# Reading a nanobody interface, change by change

The target is a response regulator receiver domain-containing protein from Pseudomonadaceae.

Target sequence: MKKVLLIDDDDDILIEVQEVISGLGFACYCAASVDAAIGEVKMHPDLDLIISDLRLPDQSGLRLLQLLAAENTSARSIPVIITSGHADRDDVVNLFRNGAVDFLPKPIHYEHLVALLGKMFPTHQMT

Starting nanobody, numbered sequentially along the chain: EVQLVESGGGLVQAGGSLRLSCVASGISISDMHPAWYRQPPGNERDWVATIEDEKAAYADSVKGRFTVSRDNAKNTLYLQMNSLEPEDTATYYCWDPRRIIWGQGTLVTVSS

Folding the sequences together gives this model.
């Protein structure tokens, strides 16, 4: 089973997106801050994907990318997708330069998320 | 109707200790990946600690001073807080990340 970490401080986003991800047959872990997300990564270095909000109460999704790059484990290689409702073009370019593998604008549409997960995990049986 | 109820907060002198409890109902604590967060007065909510199975992770500001644990028989999550400092003053919340449910919080005040 593929494992996804979802990071957002908005409870409604966490509920909605976690429900979709779990309904597609992924194990979904949640965190509400960058520091909590790093804690999750250290406990689950076998995560297959991180989906993170750009703006979090303690730090940004950019800082998350930097902290993951400093890990001494397989966590350095976990792909990171950044979500945001208010990212301008320069923000998006900077995220890709810092190692983000994709970007999902909010509101996150179900069909877009399904397509992205299918592209990233073509051998995963989505239920 | 999953509910989380925190207790054990109060006034304590700097250097003191407190043990917070979070009692879960409607769900087994062993099926959660529960966490403690805190909100200092006038500030945003900060992560404190997470426990999953027998592993725990801590914020740098509390490492070595705080210990998260659980008692599955009592369906209760604990936060043991030692060597308390005035910056630990906050409302402490337990959180179920699978159901996105917060407790109502328990206030900890650390006097200098």
């Amino acid at each position: 089973m593929k494992k996804v970490l979802l990071i957002d401080d908005d409870d409604d986003i966490l509920i909605e997106v976690q429900e979709v991800i779990s309904g597609l047959g992924f194990a979904c872990y949640c965190a509400a801050s960058v520091d909590a997300a790093i804690g999750e990564v250290k406990m689950h270095p076998d995560l297959d994907l991180i989906i993170s909000d750009l703006r979090l109460p303690d730090q940004s999704g950019l800082r998350l990318l930097q902290l993951l790059a400093a890990e001494n484990t397989s966590a350095r290689s976990i792909p990171v997708i950044i979500t945001s409702g208010h990212a301008d073009r320069d923000d998006v370019v900077n995220l890709f330069r810092n190692g983000a593998v994709d970007f999902l604008p909010k509101p996150i549409h179900y069909e877009h998320l399904v397509a992205l997960l299918g592209k990233m995990f073509p051998t995963h049986q989505m239920t | 109707e999953v509910q989380l109820v925190e207790s054990g907060g109060g006034l304590v002198q700097a250097g003191g200790s407190l043990r917070l409890s979070c009692v879960a109902s409607g769900i087994s604590i062993s099926d959660m990946h529960p966490a403690w967060y805190r909100q200092p007065p006038g500030n945003e909510r900060d992560w404190v600690a997470t426990i999953e199975d027998e592993k725990a992770a801590y914020a740098d500001s509390v490492k070595g001073r705080f210990t998260v644990s659980r008692d599955n028989a009592k369906n209760t999550l604990y936060l043991q807080m030692n060597s308390l400092e005035p910056e630990d003053t906050a409302t402490y919340y337990c959180w179920d990340p699978r159901r996105i449910i917060w407790g109502q919080g328990t206030l900890v005040t650390v006097s200098s």

All structures and outcomes here are computed predictions, and none has been tested by experiment.

## Design 1: A56->D

Does A56->D make this binder stickier to the target? No, it is predicted to be far less sticky. In the starting design, our reference, A56 of CDR2 only grazes the target's M43. With aspartate there, no reliable binding pose emerges. A negative charge may be unwelcome beside that nonpolar methionine. We keep the alanine.

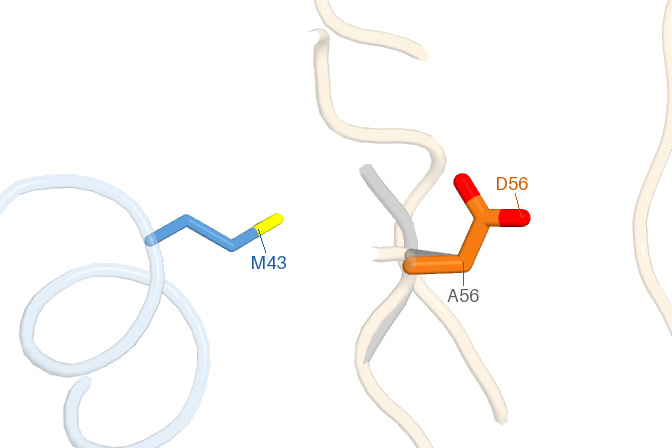
A56->D near target M43, overlaid on the earlier pose, with the old side chain gray, the new one orange and target residues blue. Here and below, any dashes link polar atoms that lie close in one sampled model; the description keeps to bonds found in a majority of the models.

## Design 2: A56->I + A57->P + R98->K

Does A56->I + A57->P + R98->K leave the target bound more firmly than the reference does? No, far less firmly in the prediction, and the binder's placement becomes uncertain. In the reference, A56 brushes the target's M43, A57 rests against its G39 and M43, and R98 in CDR3 makes a backbone hydrogen bond to its Q18. Proline could distort CDR2, but we cannot single out one change. All are dropped.

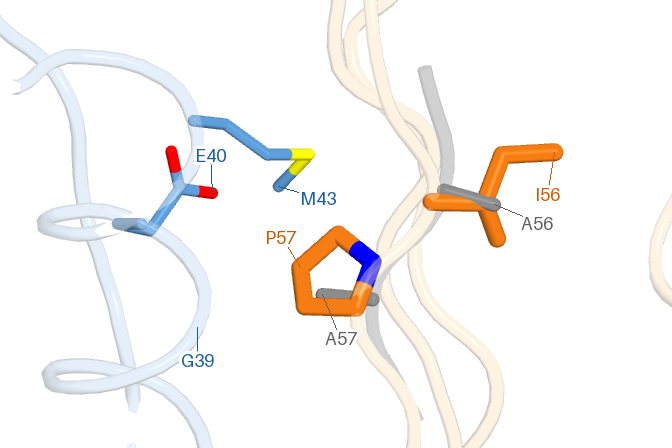
A57->P and A56->I, overlaid on the earlier pose, with target G39, E40 and M43.

## Design 3: R98->S + I100->L

Does R98->S + I100->L weaken the interaction? Yes, the predicted interaction weakens sharply, leaving no dependable pose. Both changes fall in CDR3, where R98 bonds to the target's Q18 and I100 lies against its D11, L14, I15 and C30. Leucine is as hydrophobic as isoleucine but branches farther from the backbone, so it may fit this patch poorly. Losing arginine could matter just as much. The reference stands.

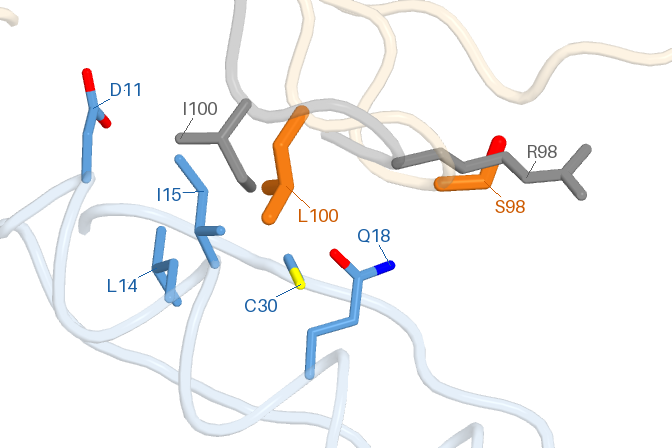
I100->L and R98->S with target D11, L14, I15, Q18 and C30.

## Design 4: H33->D + E52->Y + P97->S

Imagine a binder that differs from the reference only by H33->D + E52->Y + P97->S. How would its affinity compare? Predicted affinity is lower. H33 in CDR1 only skimmed the target's Y29, and its replacement puts a negative charge near the target's E40. Y52 removes a similar repulsion from E40 and still lies against target M43 and H44, but loses glutamate's hydrogen bond to H44. S97 keeps the backbone bond to target Q18 and adds contact with C30. The losses seem to outweigh the gains, and we keep none of these changes.

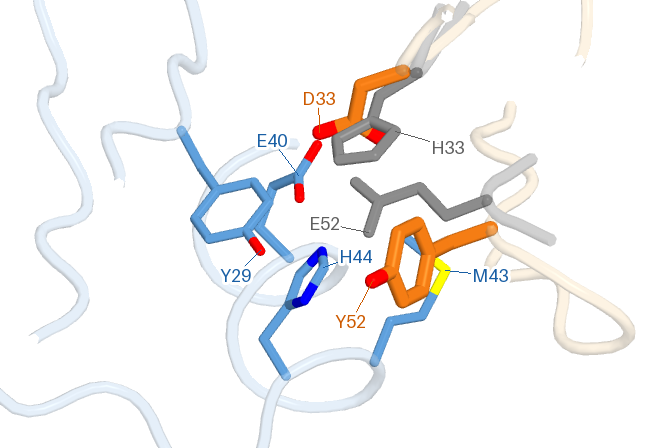
E52->Y and H33->D with target Y29, E40, M43 and H44.

## Design 5: D31->T

Does D31->T make the binder stickier? Yes, it is predicted to be stickier. Neither aspartate nor threonine at this CDR1 position touches the target consistently, so the contacts do not explain the gain. Shedding a negative charge might help against an acidic target, or the loop may settle differently. This design becomes the reference.

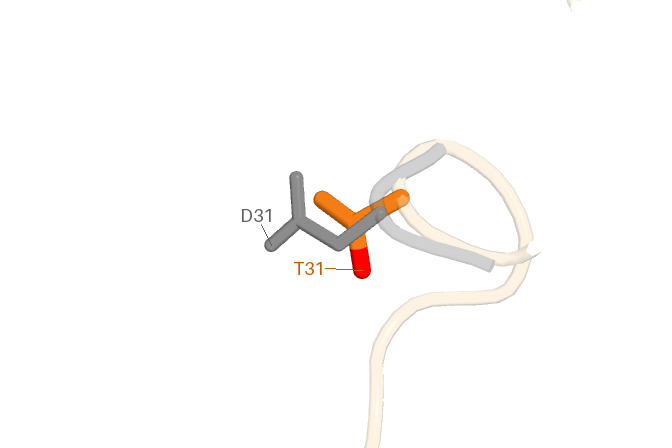
D31->T, with no target residue close enough to be drawn.

## Design 6: E52->V + W95->Y

Is the target held more firmly after E52->V + W95->Y? No, the modelled grip is much looser, with no trustworthy pose. Valine cannot reproduce the hydrogen bond from E52 to the target's H44. Meanwhile W95 in CDR3 spreads across the target's L14, C30, A31 and A32, a largely nonpolar surface that tyrosine's smaller ring may cover less well. Either loss could be responsible, and the reference stays.

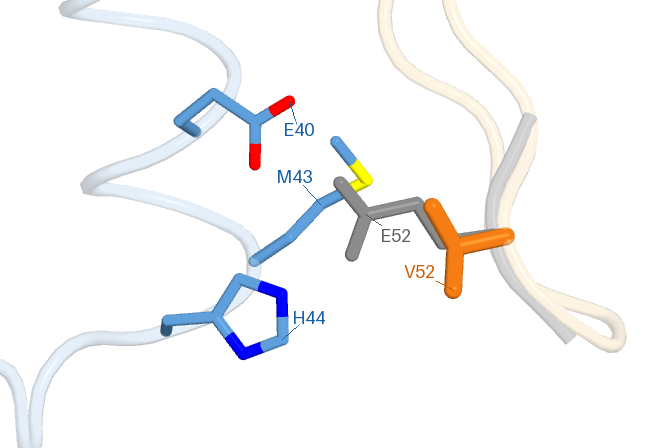
E52->V, overlaid on the earlier pose, with target E40, M43 and H44.

## Design 7: P97->I + R98->K

Does P97->I + R98->K weaken the interaction? Yes, severely, according to a prediction that no longer settles on a pose. In the current reference, P97 lightly touches the target's Q18 and C30, while R98 bonds to Q18 through its backbone. Lysine keeps both the charge and the backbone groups, so that bond alone does not explain the result. Perhaps the pair reshapes CDR3. Neither change is kept.

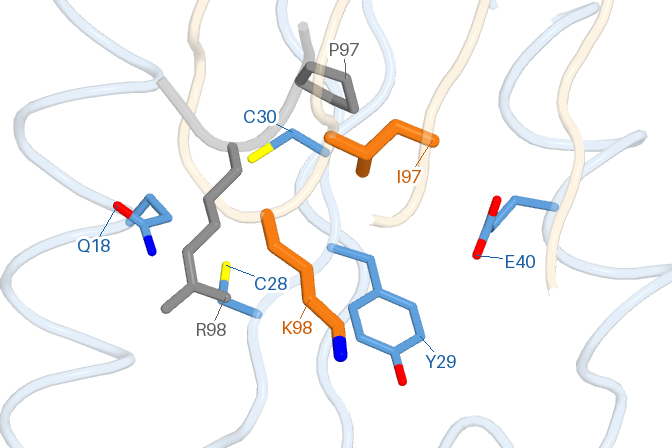
P97->I and R98->K with target Q18, C28, Y29, C30 and E40.

## Design 8: A56->V + A57->L + R98->I

How would affinity compare with A56->V + A57->L + R98->I? It is expected to be far lower, and the binder finds no convincing position. The two CDR2 alanines sit by the target's M43, and A57 also meets its G39. A glycine lets a partner come very close to the helix, so leucine at 57 may be too bulky. But R98, which bonds to target Q18, changes too, so the cause stays open. We retain the reference.

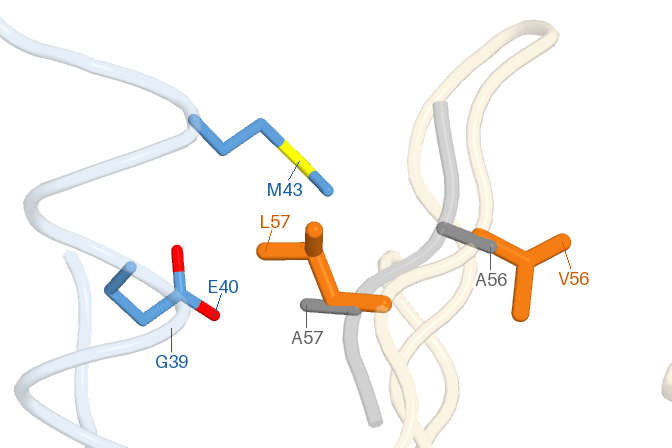
A57->L and A56->V with target G39, E40 and M43.

## Design 9: E52->D + A57->G + R98->L

Does E52->D + A57->G + R98->L give a stickier binder? No, the prediction makes it much less sticky. D52 preserves the hydrogen bond to the target's H44 and escapes the repulsion from its E40, though it gives up glutamate's packing. Without alanine's methyl group, G57 loses target G39 and only brushes M43. L98 loses the backbone bond to target Q18. Contacts thin out in both CDR2 and CDR3, which may explain the drop. The set is discarded.

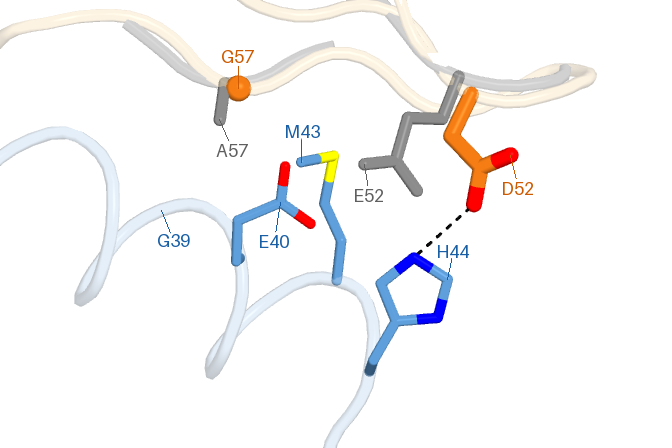
E52->D and A57->G with target G39, E40, M43 and H44.

## Design 10: E52->Y

Does E52->Y alone hold the target more firmly than the reference? No, the predicted hold is far weaker, and the pose is unresolved. This time we can assign the loss to one position. Tyrosine removes the charge near the target's E40, but replaces the carboxylate that bonds to its H44 with a bulky ring. That bond, or the fit around it, seems to matter more than relieving the repulsion. E52 stays.

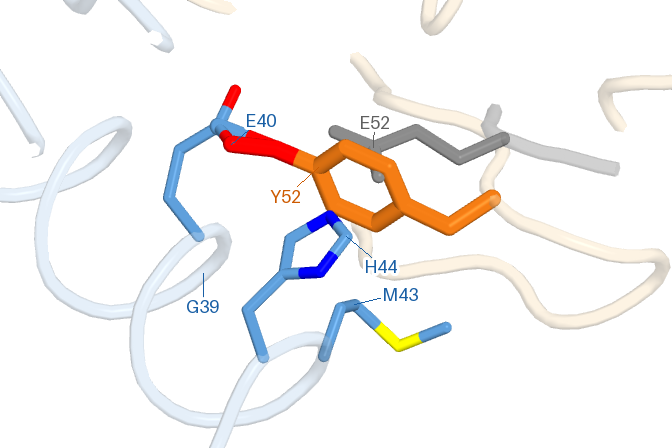
E52->Y with target G39, E40, M43 and H44.

## Design 11: A57->R + I100->L

Does A57->R + I100->L weaken the interaction? Yes, it is predicted to weaken greatly, and no credible complex forms. Arginine brings a long, charged chain to where alanine fits against the target's G39 and M43. Leucine again alters the shape facing its L14, I15 and C30. Both designs with L100 have fared badly, but each carried another change, so leucine's share is unknown. The reference is unchanged.

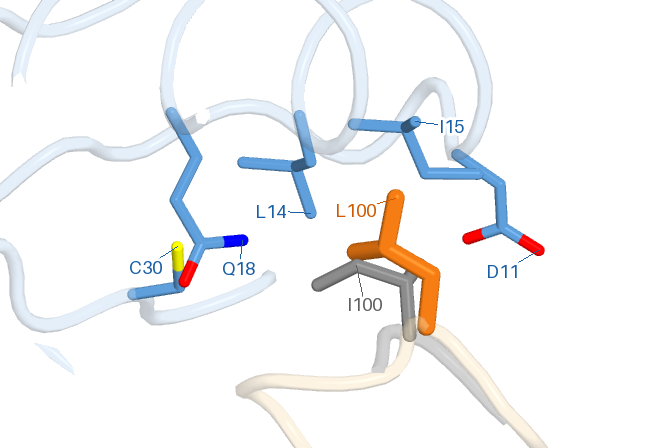
I100->L, overlaid on the earlier pose, with target D11, L14, I15, Q18 and C30.

## Design 12: E52->D + A56->T

Suppose the only differences from the reference are E52->D + A56->T. What happens to affinity? Predicted affinity rises. D52 touches the target's H44 and hydrogen-bonds to it. It loses contact with M43, but its charge no longer sits close to E40. T56 grazes target M43 much as alanine did. The shorter acid plausibly keeps the useful bond while avoiding the repulsion, although we cannot separate its effect from threonine's. Both changes enter the new reference.

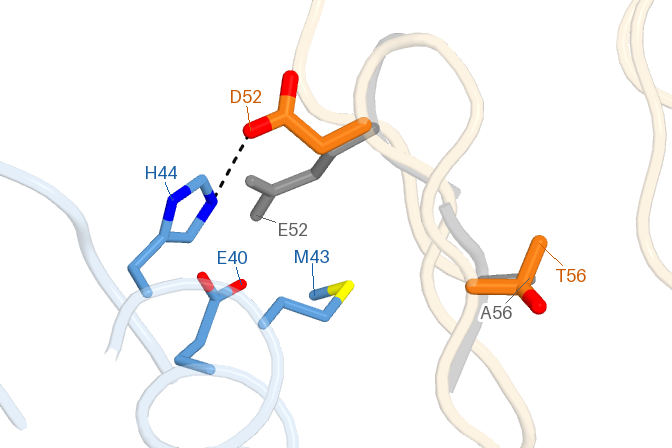
E52->D and A56->T with target E40, M43 and H44.

## Design 13: T50->E + D52->T

Is the binder stickier with T50->E + D52->T? No, it is modelled as far less sticky, with its placement in doubt. T50 in CDR2 leans on the target's M43, and glutamate would bring a charge to that nonpolar contact, near the helix bearing E40. Threonine at 52 also removes the carboxylate that bonds to target H44. Either could hurt, and we keep neither.

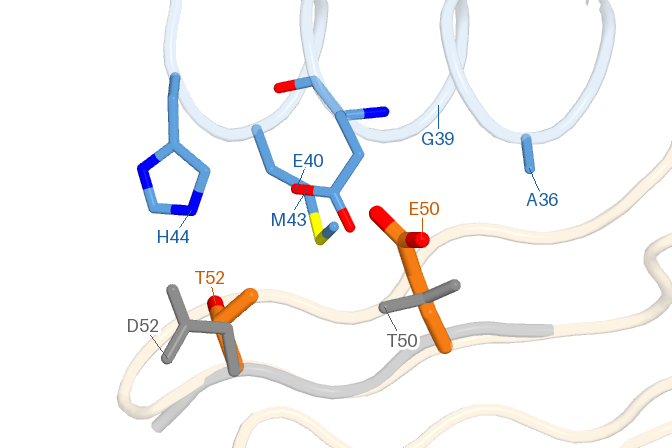
T50->E and D52->T, overlaid on the earlier pose, with target A36, G39, E40, M43 and H44.

## Design 14: I100->V

Does I100->V leave the target more firmly bound? No, less firmly in the prediction. Valine has isoleucine's branching but one carbon fewer. It still meets the target's D11, L14 and I15, yet no longer reaches C30. The binder's P97 now rests on C30, apparently without making up the loss in this loop. The reference keeps I100.

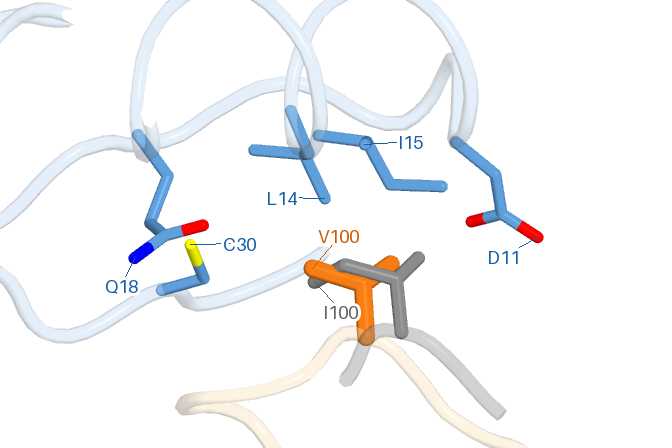
I100->V with target D11, L14, I15, Q18 and C30.

## Design 15: D52->K

Does D52->K weaken the interaction? Yes, the computed interaction weakens drastically, and no pose can be trusted. We might expect a positive charge to suit the neighborhood of the target's E40. But aspartate's partner is the target's H44, and lysine replaces a short hydrogen-bond acceptor with a long donor. The local pairing appears to count for more than the nearby charge. D52 remains.

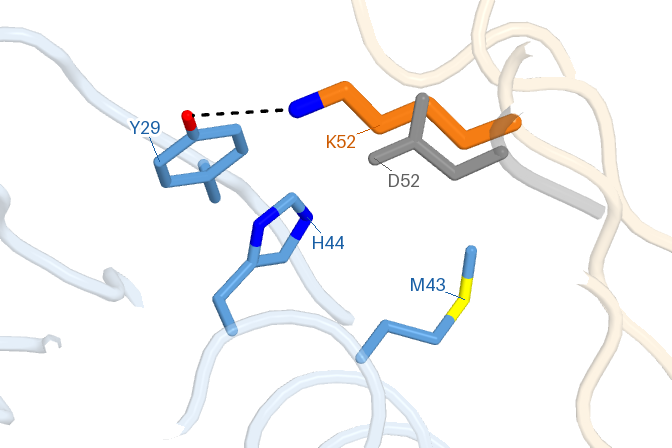
D52->K with target Y29, M43 and H44.

## Design 16: D53->G + P97->S + I100->V

Picture the reference with D53->G + P97->S + I100->V. How does affinity compare? It is predicted to be higher. Position 53 in CDR2 makes no lasting target contact before or after. Unlike proline, serine has a backbone NH, and S97 now forms a backbone-to-backbone hydrogen bond with the target's strand at C30 and rests against that residue. V100 covers target L14, I15 and C30 but leaves D11. The binder's R45 gains a salt bridge to D11, its W102 settles against D11, and its R98 lies against target Y29.

Valine was a setback alone, so its company matters. CDR3 may sit differently around serine, though no design isolates that change. All three changes are kept.

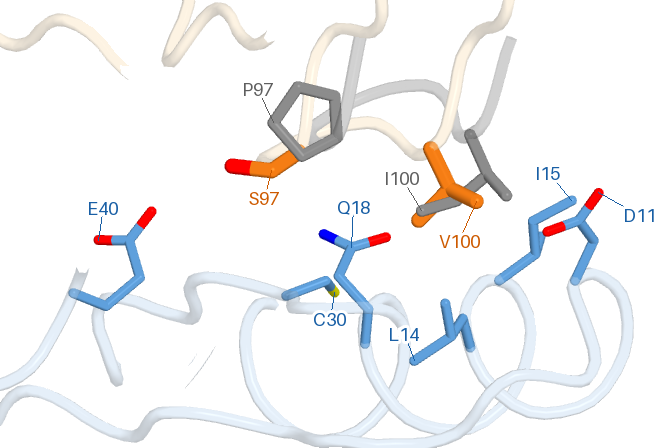
I100->V and P97->S with target D11, L14, I15, Q18, C30 and E40.

## What this target wants from a binder

Design 16 is the best overall, carrying D31->T + E52->D + D53->G + A56->T + P97->S + I100->V. Its interface is modelled with confidence, and its predicted binding is far better than that of the starting design.

Final sequence: EVQLVESGGGLVQAGGSLRLSCVASGISISTMHPAWYRQPPGNERDWVATIDGEKTAYADSVKGRFTVSRDNAKNTLYLQMNSLEPEDTATYYCWDSRRVIWGQGTLVTVSS

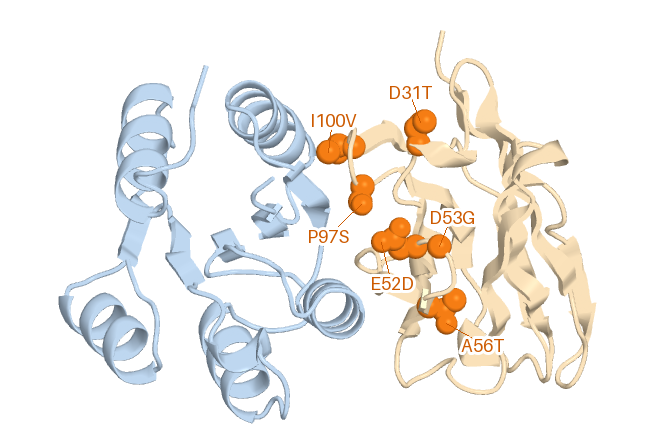
The final complex, with the target pale blue, the binder pale orange and side chains that differ from the start as orange spheres.

At the target's L14, I15 and C30, the predictions favor nonpolar cover from CDR3: tryptophan at 95 and a beta-branched residue at 100. Isoleucine is preferred in the original loop, while valine serves alongside S97 and G53. S97 bonds to the target's strand, and R98 to its Q18. Every design replacing R98 fared badly, though always with other changes.

Along the target's G39, M43 and H44, the predictions favor compact CDR2 residues: threonine at 50, alanine at 57, and an acid at 52 to bond to H44. The best design pairs aspartate there with threonine at 56.

Around these patches, the binder's H33 bonds to target E40, Y37 to the backbone of A32, and K55 to the backbone of M43. Its W47 covers target D35, A36 and G39, while R45 and W102 engage D11. Of these binder positions, only 33 was varied.

The predictions argue against aspartate at 56 and tyrosine or lysine at 52. Less certainly, since these came in combinations, they discourage acids at 33 or 50, replacing A57 or W95, and leucine at 100.